Designing a minibinder against coactosin-like protein

The surface in question lies on coactosin-like protein, a small actin-binding protein. It brings together the first few residues of the chain, a loop further along and the helix that follows that loop, offering a mix of charged side chains, nonpolar groups and backbone.

Target sequence: MATKIDKEACRAAYNLVRDDGSAVIWVTFRYDGATIVPGDQGADYQHFIQQCTDDVRLFAFVRFTTGDAMSKRSKFALITWIGEDVSGLQRAKTGTDKTLVKEVVQNFAKEFVISDRKELEEDFIRSELKKAGGANYDAQSE

Starting binder, 67 residues long: SLEELRAEVEQTPGYLTVLARDLARGRRGPERHARDLREYPKYVEYYPDLVARYRRALREYRREHGQ

Computed backbone of the complex, before any changes:
């Protein structure tokens, strides 16, 4: 069964996270049969991590706000979570199918492919995003 | 449908390439590695059958539409 993506629904979820006025800081994209569709969303990063279990594969678009009270900025990550108990075939499909997700999720500071929950820890992701921002640009900020 | 078969024929080589690469890297534990190694030949053997199904569907479509 060829993988497809519901571009309209997934784009809407992507735009929600990019909206500065939205309390939603993360959305997931999940498989519904052969179609990638929006999954869950939330305002609490720890609730996103709770979605990432060993038997799950998903994609996520996440907003991280950095800086102090005088200089706040947002950086965005595309995260591909592939649980350790996901089969080798499903793992290969998920790693390849992220190309379809990128047709919808076009602007982000860095992408991650993660199977170890330690690499989902907020401090780790923030540190990696800081390294990626060395060129002082986030094309999606305006 | 013919378009679904064509899309699957086009997508499957990429999946096989990534799966083969992951097996070669051996980053998963021995139990998961052995499981993946058992699955890989099954998926490789599936691909010629998939292509044959697509070719038959294409011939039938052309016969029905004068192409």
């Amino acid at each position: 069964m060829a993988t497809k993506i519901d571009k309209e629904a997934c784009r809407a979820a992507y735009n929600l996270v990019r909206d500065d006025g939205s309390a939603v800081i993360w959305v997931t994209f999940r498989y519904d049969g052969a179609t990638i569709v929006p999954g869950d969303q939330g305002a609490d990063y720890q609730h996103f991590i709770q979605q990432c279990t060993d038997d799950v594969r998903l994609f996520a678009f996440v907003r991280f706000t950095t800086g102090d009270a005088m200089s706040k900025r947002s950086k965005f990550a595309l995260i591909t979570w592939i649980g350790e108990d996901v089969s080798g075939l499903q793992r290969a499909k998920t790693g390849t199918d992220k190309t379809l997700v990128k047709e919808v999720v076009q602007n982000f500071a860095k992408e991650f492919v993660i199977s170890d929950r330690k690499e989902l820890e907020e401090d780790f992701i923030r540190s990696e995003l800081k390294k990626a921002g060395g060129a002082n640009y986030d094309a999606q900020s305006e | 449908s013919l378009e679904e078969l064509r899309a699957e024929v086009e997508q499957t080589p990429g999946y096989l390439t990534v799966l083969a690469r992951d097996l070669a890297r051996g980053r998963r534990g021995p139990e998961r590695h052995a499981r993946d190694l058992r699955e890989y030949p099954k998926y490789v053997e599936y691909y010629p059958d998939l292509v044959a199904r697509y070719r038959r569907a294409l011939r039938e479509y052309r016969r029905e539409h004068g192409q």

Nothing here is measured: the structures are computed, and each effect on binding is a prediction drawn from the modelled interface. Every design makes one change to the baseline, the best binder so far. The first baseline is the starting binder, which has no reliably modelled position on the target.

1. Q: What follows from E8M, a nonpolar side chain in place of an acid in the binder's first helix? A: The change is predicted to be harmful. Neither version docks convincingly, so contacts cannot tell us why, and E8 stays.

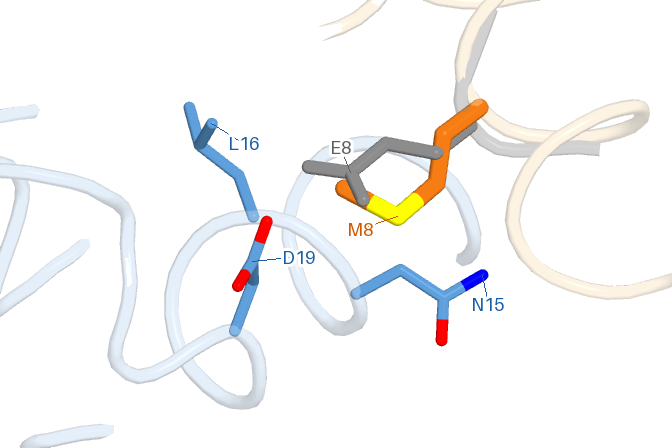
E8M near target N15, L16 and D19, with the old side chain gray, the new one orange and target residues blue. Dashes in these pictures mark polar contacts in a single prediction; a bond that most other predictions lack is treated as absent in the text.

2. Q: How does R28Y, an aromatic ring for a positive charge in the binder's loop, fare? A: This is also predicted to be harmful. The binder's placement is uncertain before and after, leaving the loss unexplained. We keep R28.

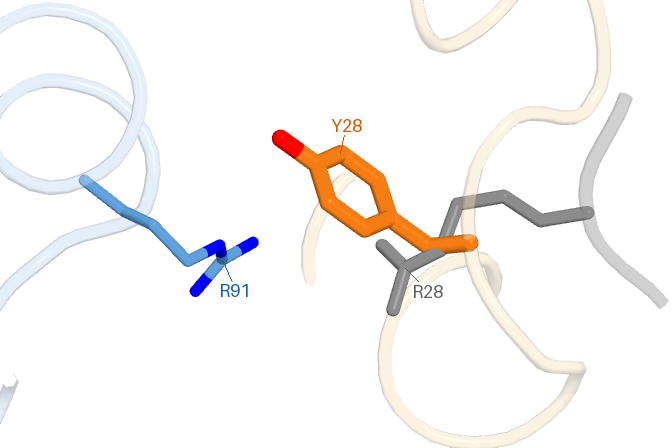
R28Y beside target R91.

3. Q: What about R32H, a shorter and mostly uncharged side chain in the second helix? A: It is predicted to be harmless, with no real gain either. There is still no dependable complex to inspect, and the baseline stands.

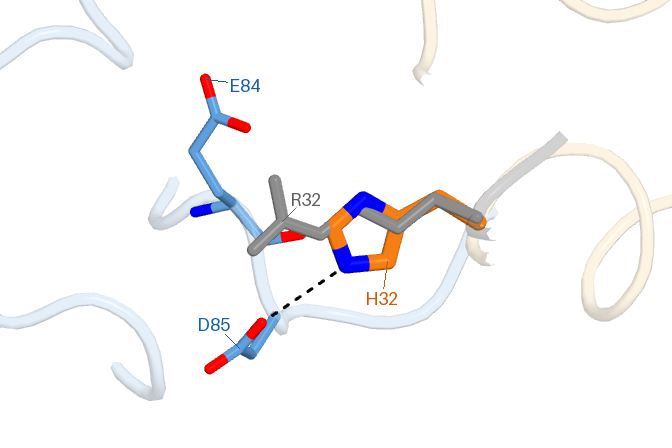
R32H with target E84 and D85.

4. Q: What does Y15R do in the first helix? A: The change is predicted to be helpful, and a well-defined complex appears. Where the tyrosine had no contacts we could trust, R15 hydrogen-bonds to target T3 and the backbone of target M1, and forms a salt bridge with target D97. It also lies against target K93, despite their shared charge. A long side chain with several hydrogen-bond donors seems to suit this spot. Y15R enters the baseline.

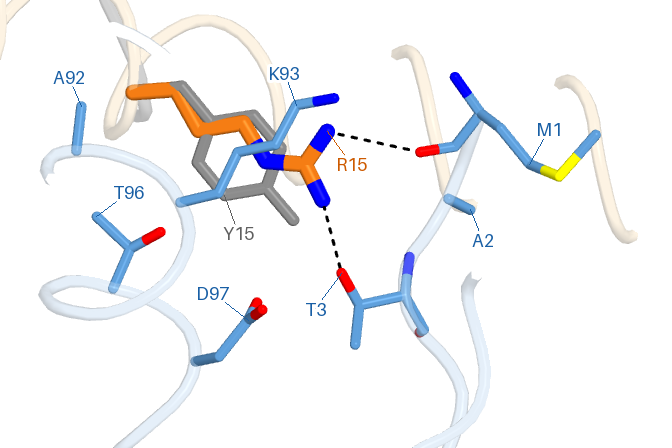
Y15R among target M1, T3, K93 and D97.

5. Q: What happens with D36I, which trades an acid for a branched hydrocarbon in the second helix? A: It is predicted to be very harmful. D36 hydrogen-bonds to the backbone of target G88, at the start of the target's helix. Isoleucine's side chain cannot do that, which may be why the binder loses its defined position.

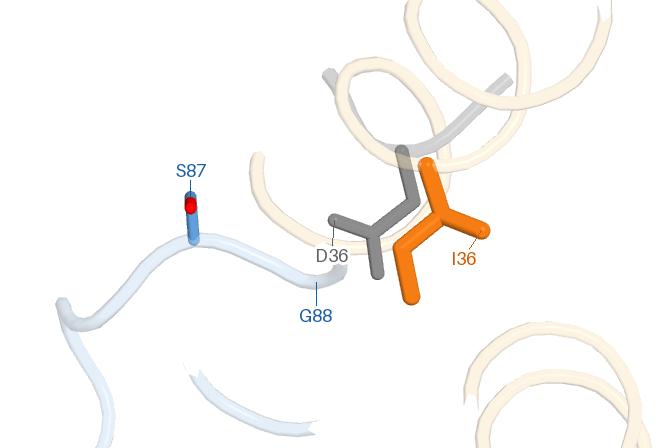
D36I near target S87 and G88.

6. Q: And E10R, a charge reversal in the first helix? A: The prediction is a very harmful change, with docking no longer reliable. E10 has no consistent contact with the target, so the interface does not explain this. An effect on the binder's own fold or overall charge is possible.

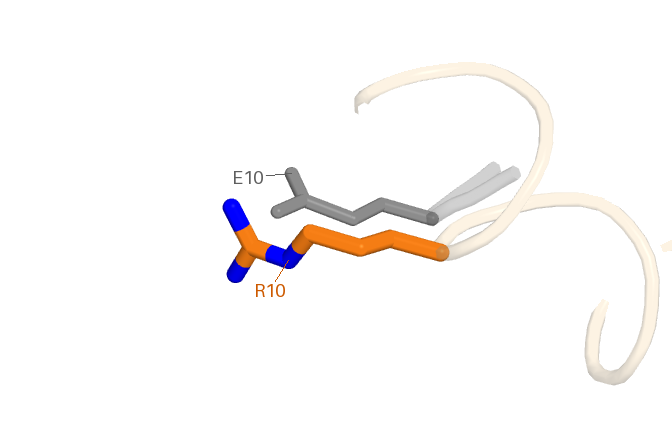
E10R, with no target residue near enough to draw.

7. Q: With R15 in place, what does E8F bring? A: It is predicted to be strongly harmful. E8 rests against target M1 and A2 and hydrogen-bonds to the M1 backbone. A phenyl ring cannot supply that bond, and the complex becomes uncertain. The target's chain end appears to favor an acidic partner.

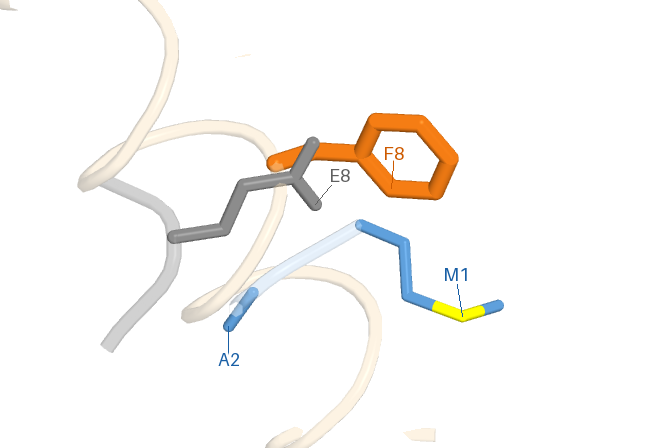
E8F beside target M1 and A2.

8. Q: What comes of R32K, one positive side chain for another? A: This change is predicted to be very helpful. R32 lies against target E84, bonds to its backbone and forms salt bridges with both E84 and target D85. K32 keeps just the backbone bond and the E84 bridge, while binder R15 loses its bridge to target D97. These contacts do not account for the gain, though lysine's smaller tip may fit the acidic loop more easily. K32 joins R15 in the baseline.

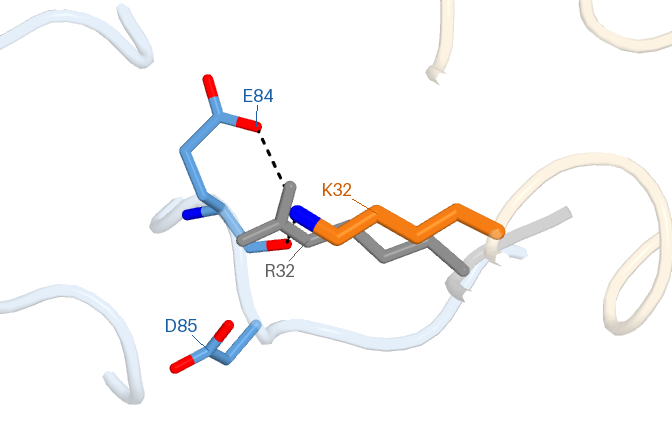
R32K with target E84 and D85.

9. Q: How does the same swap play out in the binder's loop, as R28K? A: Here it is predicted to be very harmful. R28 hydrogen-bonds to the backbone of target V86 and lies against target R91, whereas K28 makes no lasting contact. Binder R27 now bonds to the target's E84 backbone, close to the like-charged R91, and binder R15 regains target D97, but these do not compensate. Arginine's broad, flat tip probably matters more than charge alone.

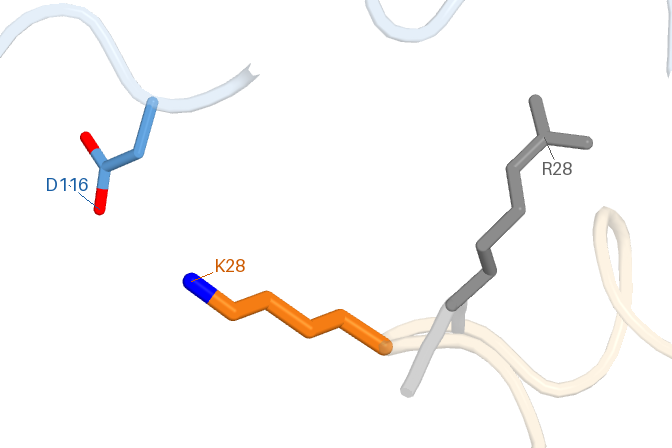
R28K with target D116.

10. Q: What if K32I puts a nonpolar residue in the second helix? A: A large harmful effect is predicted. Lysine's hydrogen bond and salt bridge to target E84 give way to simple packing against target D85, and binder R28 loses its bond to target V86. Binder D22 and D36 gain salt bridges with target R91, and binder R15 meets target A92, to no avail. The acidic loop seems to need a positive partner.

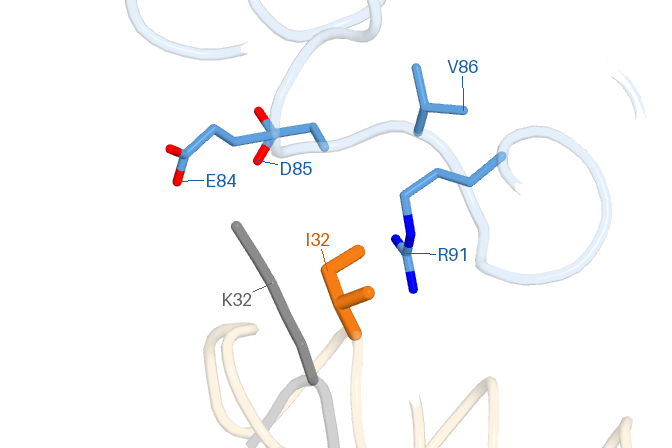
K32I among target E84, D85, V86 and R91.

11. Q: What is the effect of R15D, from long and basic to short and acidic? A: It is predicted to be severely harmful. R15 bonds to target M1 and T3 while leaning on target K93; with aspartate, no reliable complex forms. An acid might seem a match for K93, but it probably lacks the reach and the donors, and may repel target D97.

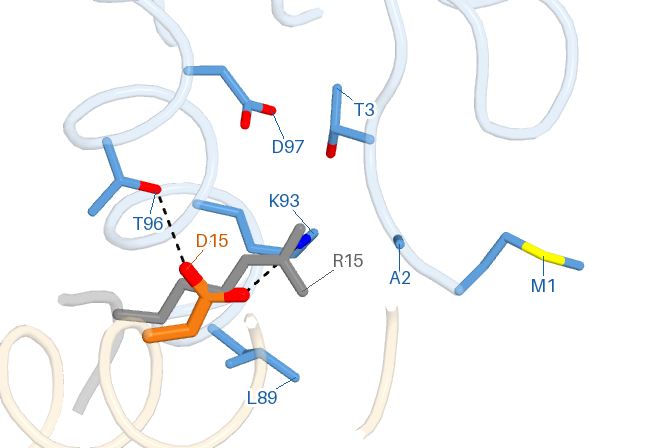
R15D among target M1, T3, K93 and D97.

12. Q: How does E8F fare on the baseline that includes K32? A: Once more it is predicted to be very harmful. E8's grip on target M1 and A2 is lost along with the defined pose, so K32 does not appear to make it dispensable.

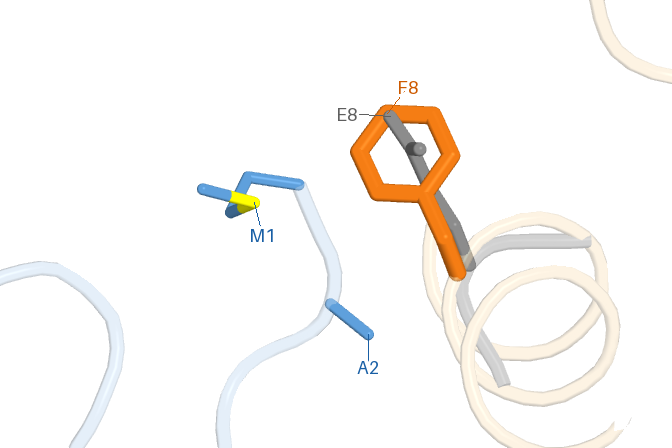
E8F next to target M1 and A2.

13. Q: What does R15Y, a return to the starting residue, do now? A: The reversal is predicted to be very harmful. This time tyrosine does engage the target, hydrogen-bonding to T3 and D97 and packing against K93, T96 and D97. It lacks arginine's bond to the target's M1 backbone, however, which suggests that this bond or the positive charge is worth more than the extra packing.

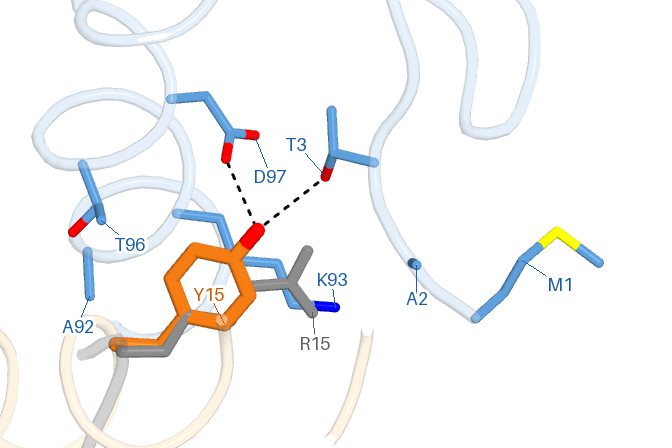
R15Y among target M1, T3, K93, T96 and D97.

14. Q: What about E8W, a larger ring that can donate a hydrogen bond? A: It too is predicted to be highly harmful. Glutamate's contacts with target M1 and A2 give way to an uncertain placement. Neither bulk nor a donor seems to replace the carboxylate.

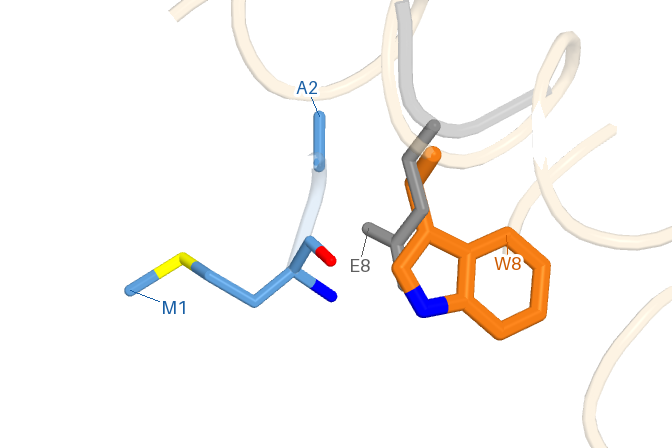
E8W beside target M1 and A2.

15. Q: And E8Q, which keeps the shape and removes the charge? A: Even this is predicted to be very harmful, and the binder no longer settles on the target. Glutamine can accept a hydrogen bond, so the negative charge itself probably matters, perhaps by attracting the free amino group of target M1.

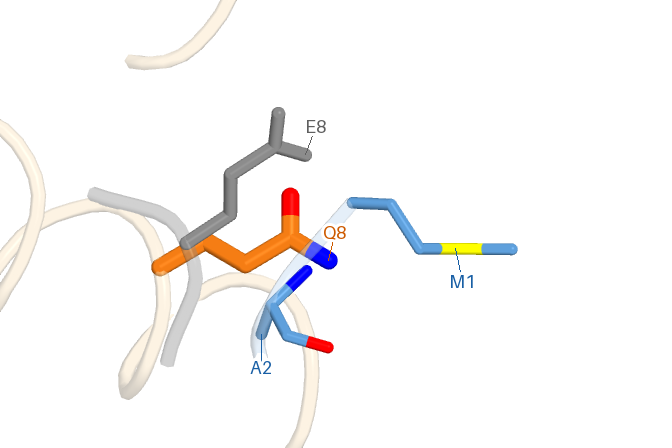
E8Q beside target M1 and A2.

16. Q: What does A7V, a little more bulk in the first helix, produce? A: A harmful effect is predicted. A7 only grazes target A2, while V7 sits firmly against it. Binder Q11 loses its own contact with A2, though binder R15 recovers the bridge to target D97. Valine may crowd out a useful neighbor, so alanine stays.

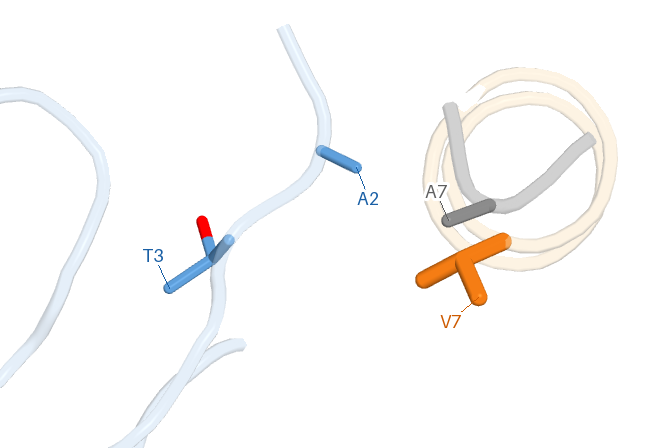
A7V near target A2 and T3.

17. Q: What does L19F, an aromatic ring further along the first helix, produce? A: This one is predicted to be helpful. L19 touches only target G88, while F19 spreads across target G88, L89 and A92, and binder R15 adds packing against target T96. Glycine and alanine leave a shallow nonpolar patch that a flat ring plausibly covers better. F19 is carried forward.

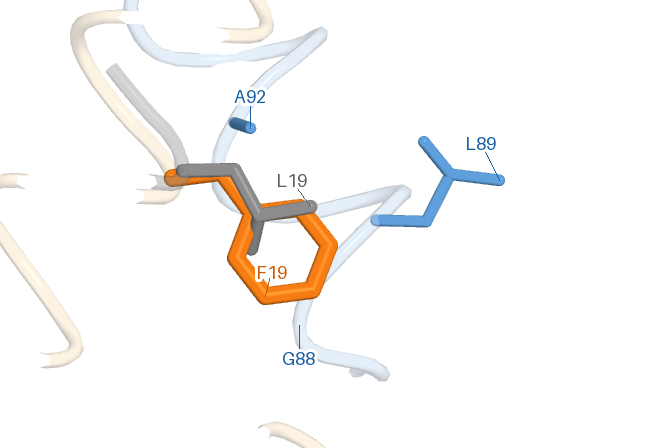
L19F against target G88, L89 and A92.

The best design combines Y15R, R32K and L19F. Its modelled interface is well defined, and it is predicted to bind far better than the starting binder.

Final sequence: SLEELRAEVEQTPGRLTVFARDLARGRRGPEKHARDLREYPKYVEYYPDLVARYRRALREYRREHGQ

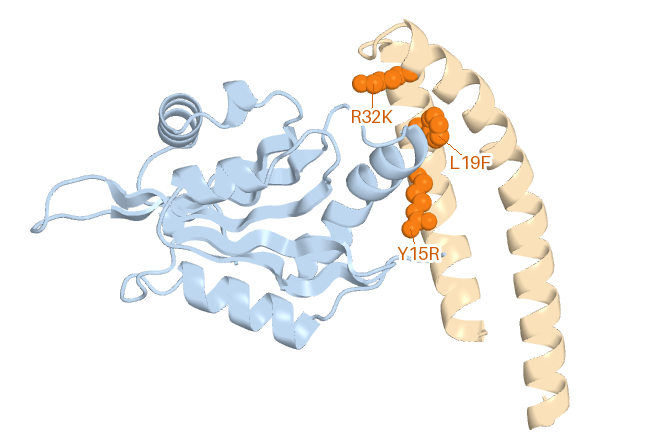
The final complex, with the target pale blue, the binder pale orange and the side chains that differ from the start as orange spheres.

So what does this target want? At the start of its chain, the predictions favor a binder glutamate at position 8 and an arginine at 15, both bonding to the backbone of target M1. Binder Q11 packs against target A2 and T3, with a small residue preferred beside it at 7.

Along the target's helix, they favor nonpolar cover, especially phenylalanine at binder position 19 over target G88, L89 and A92. Binder V18 and Y43 also pack on this helix, though neither was varied. At the target's acidic loop, they favor arginine at binder position 28, bonding to the backbone of target E84 and V86, and lysine at 32, which in the final model bonds to the target's E84 backbone and pairs with its D85.

The predictions argue against removing the charge at binder positions 8, 15 or 32, making D36 nonpolar, reversing the charge of E10, and treating arginine and lysine as interchangeable. Nor do they reward added contacts that come at the cost of existing bonds to the target's backbone.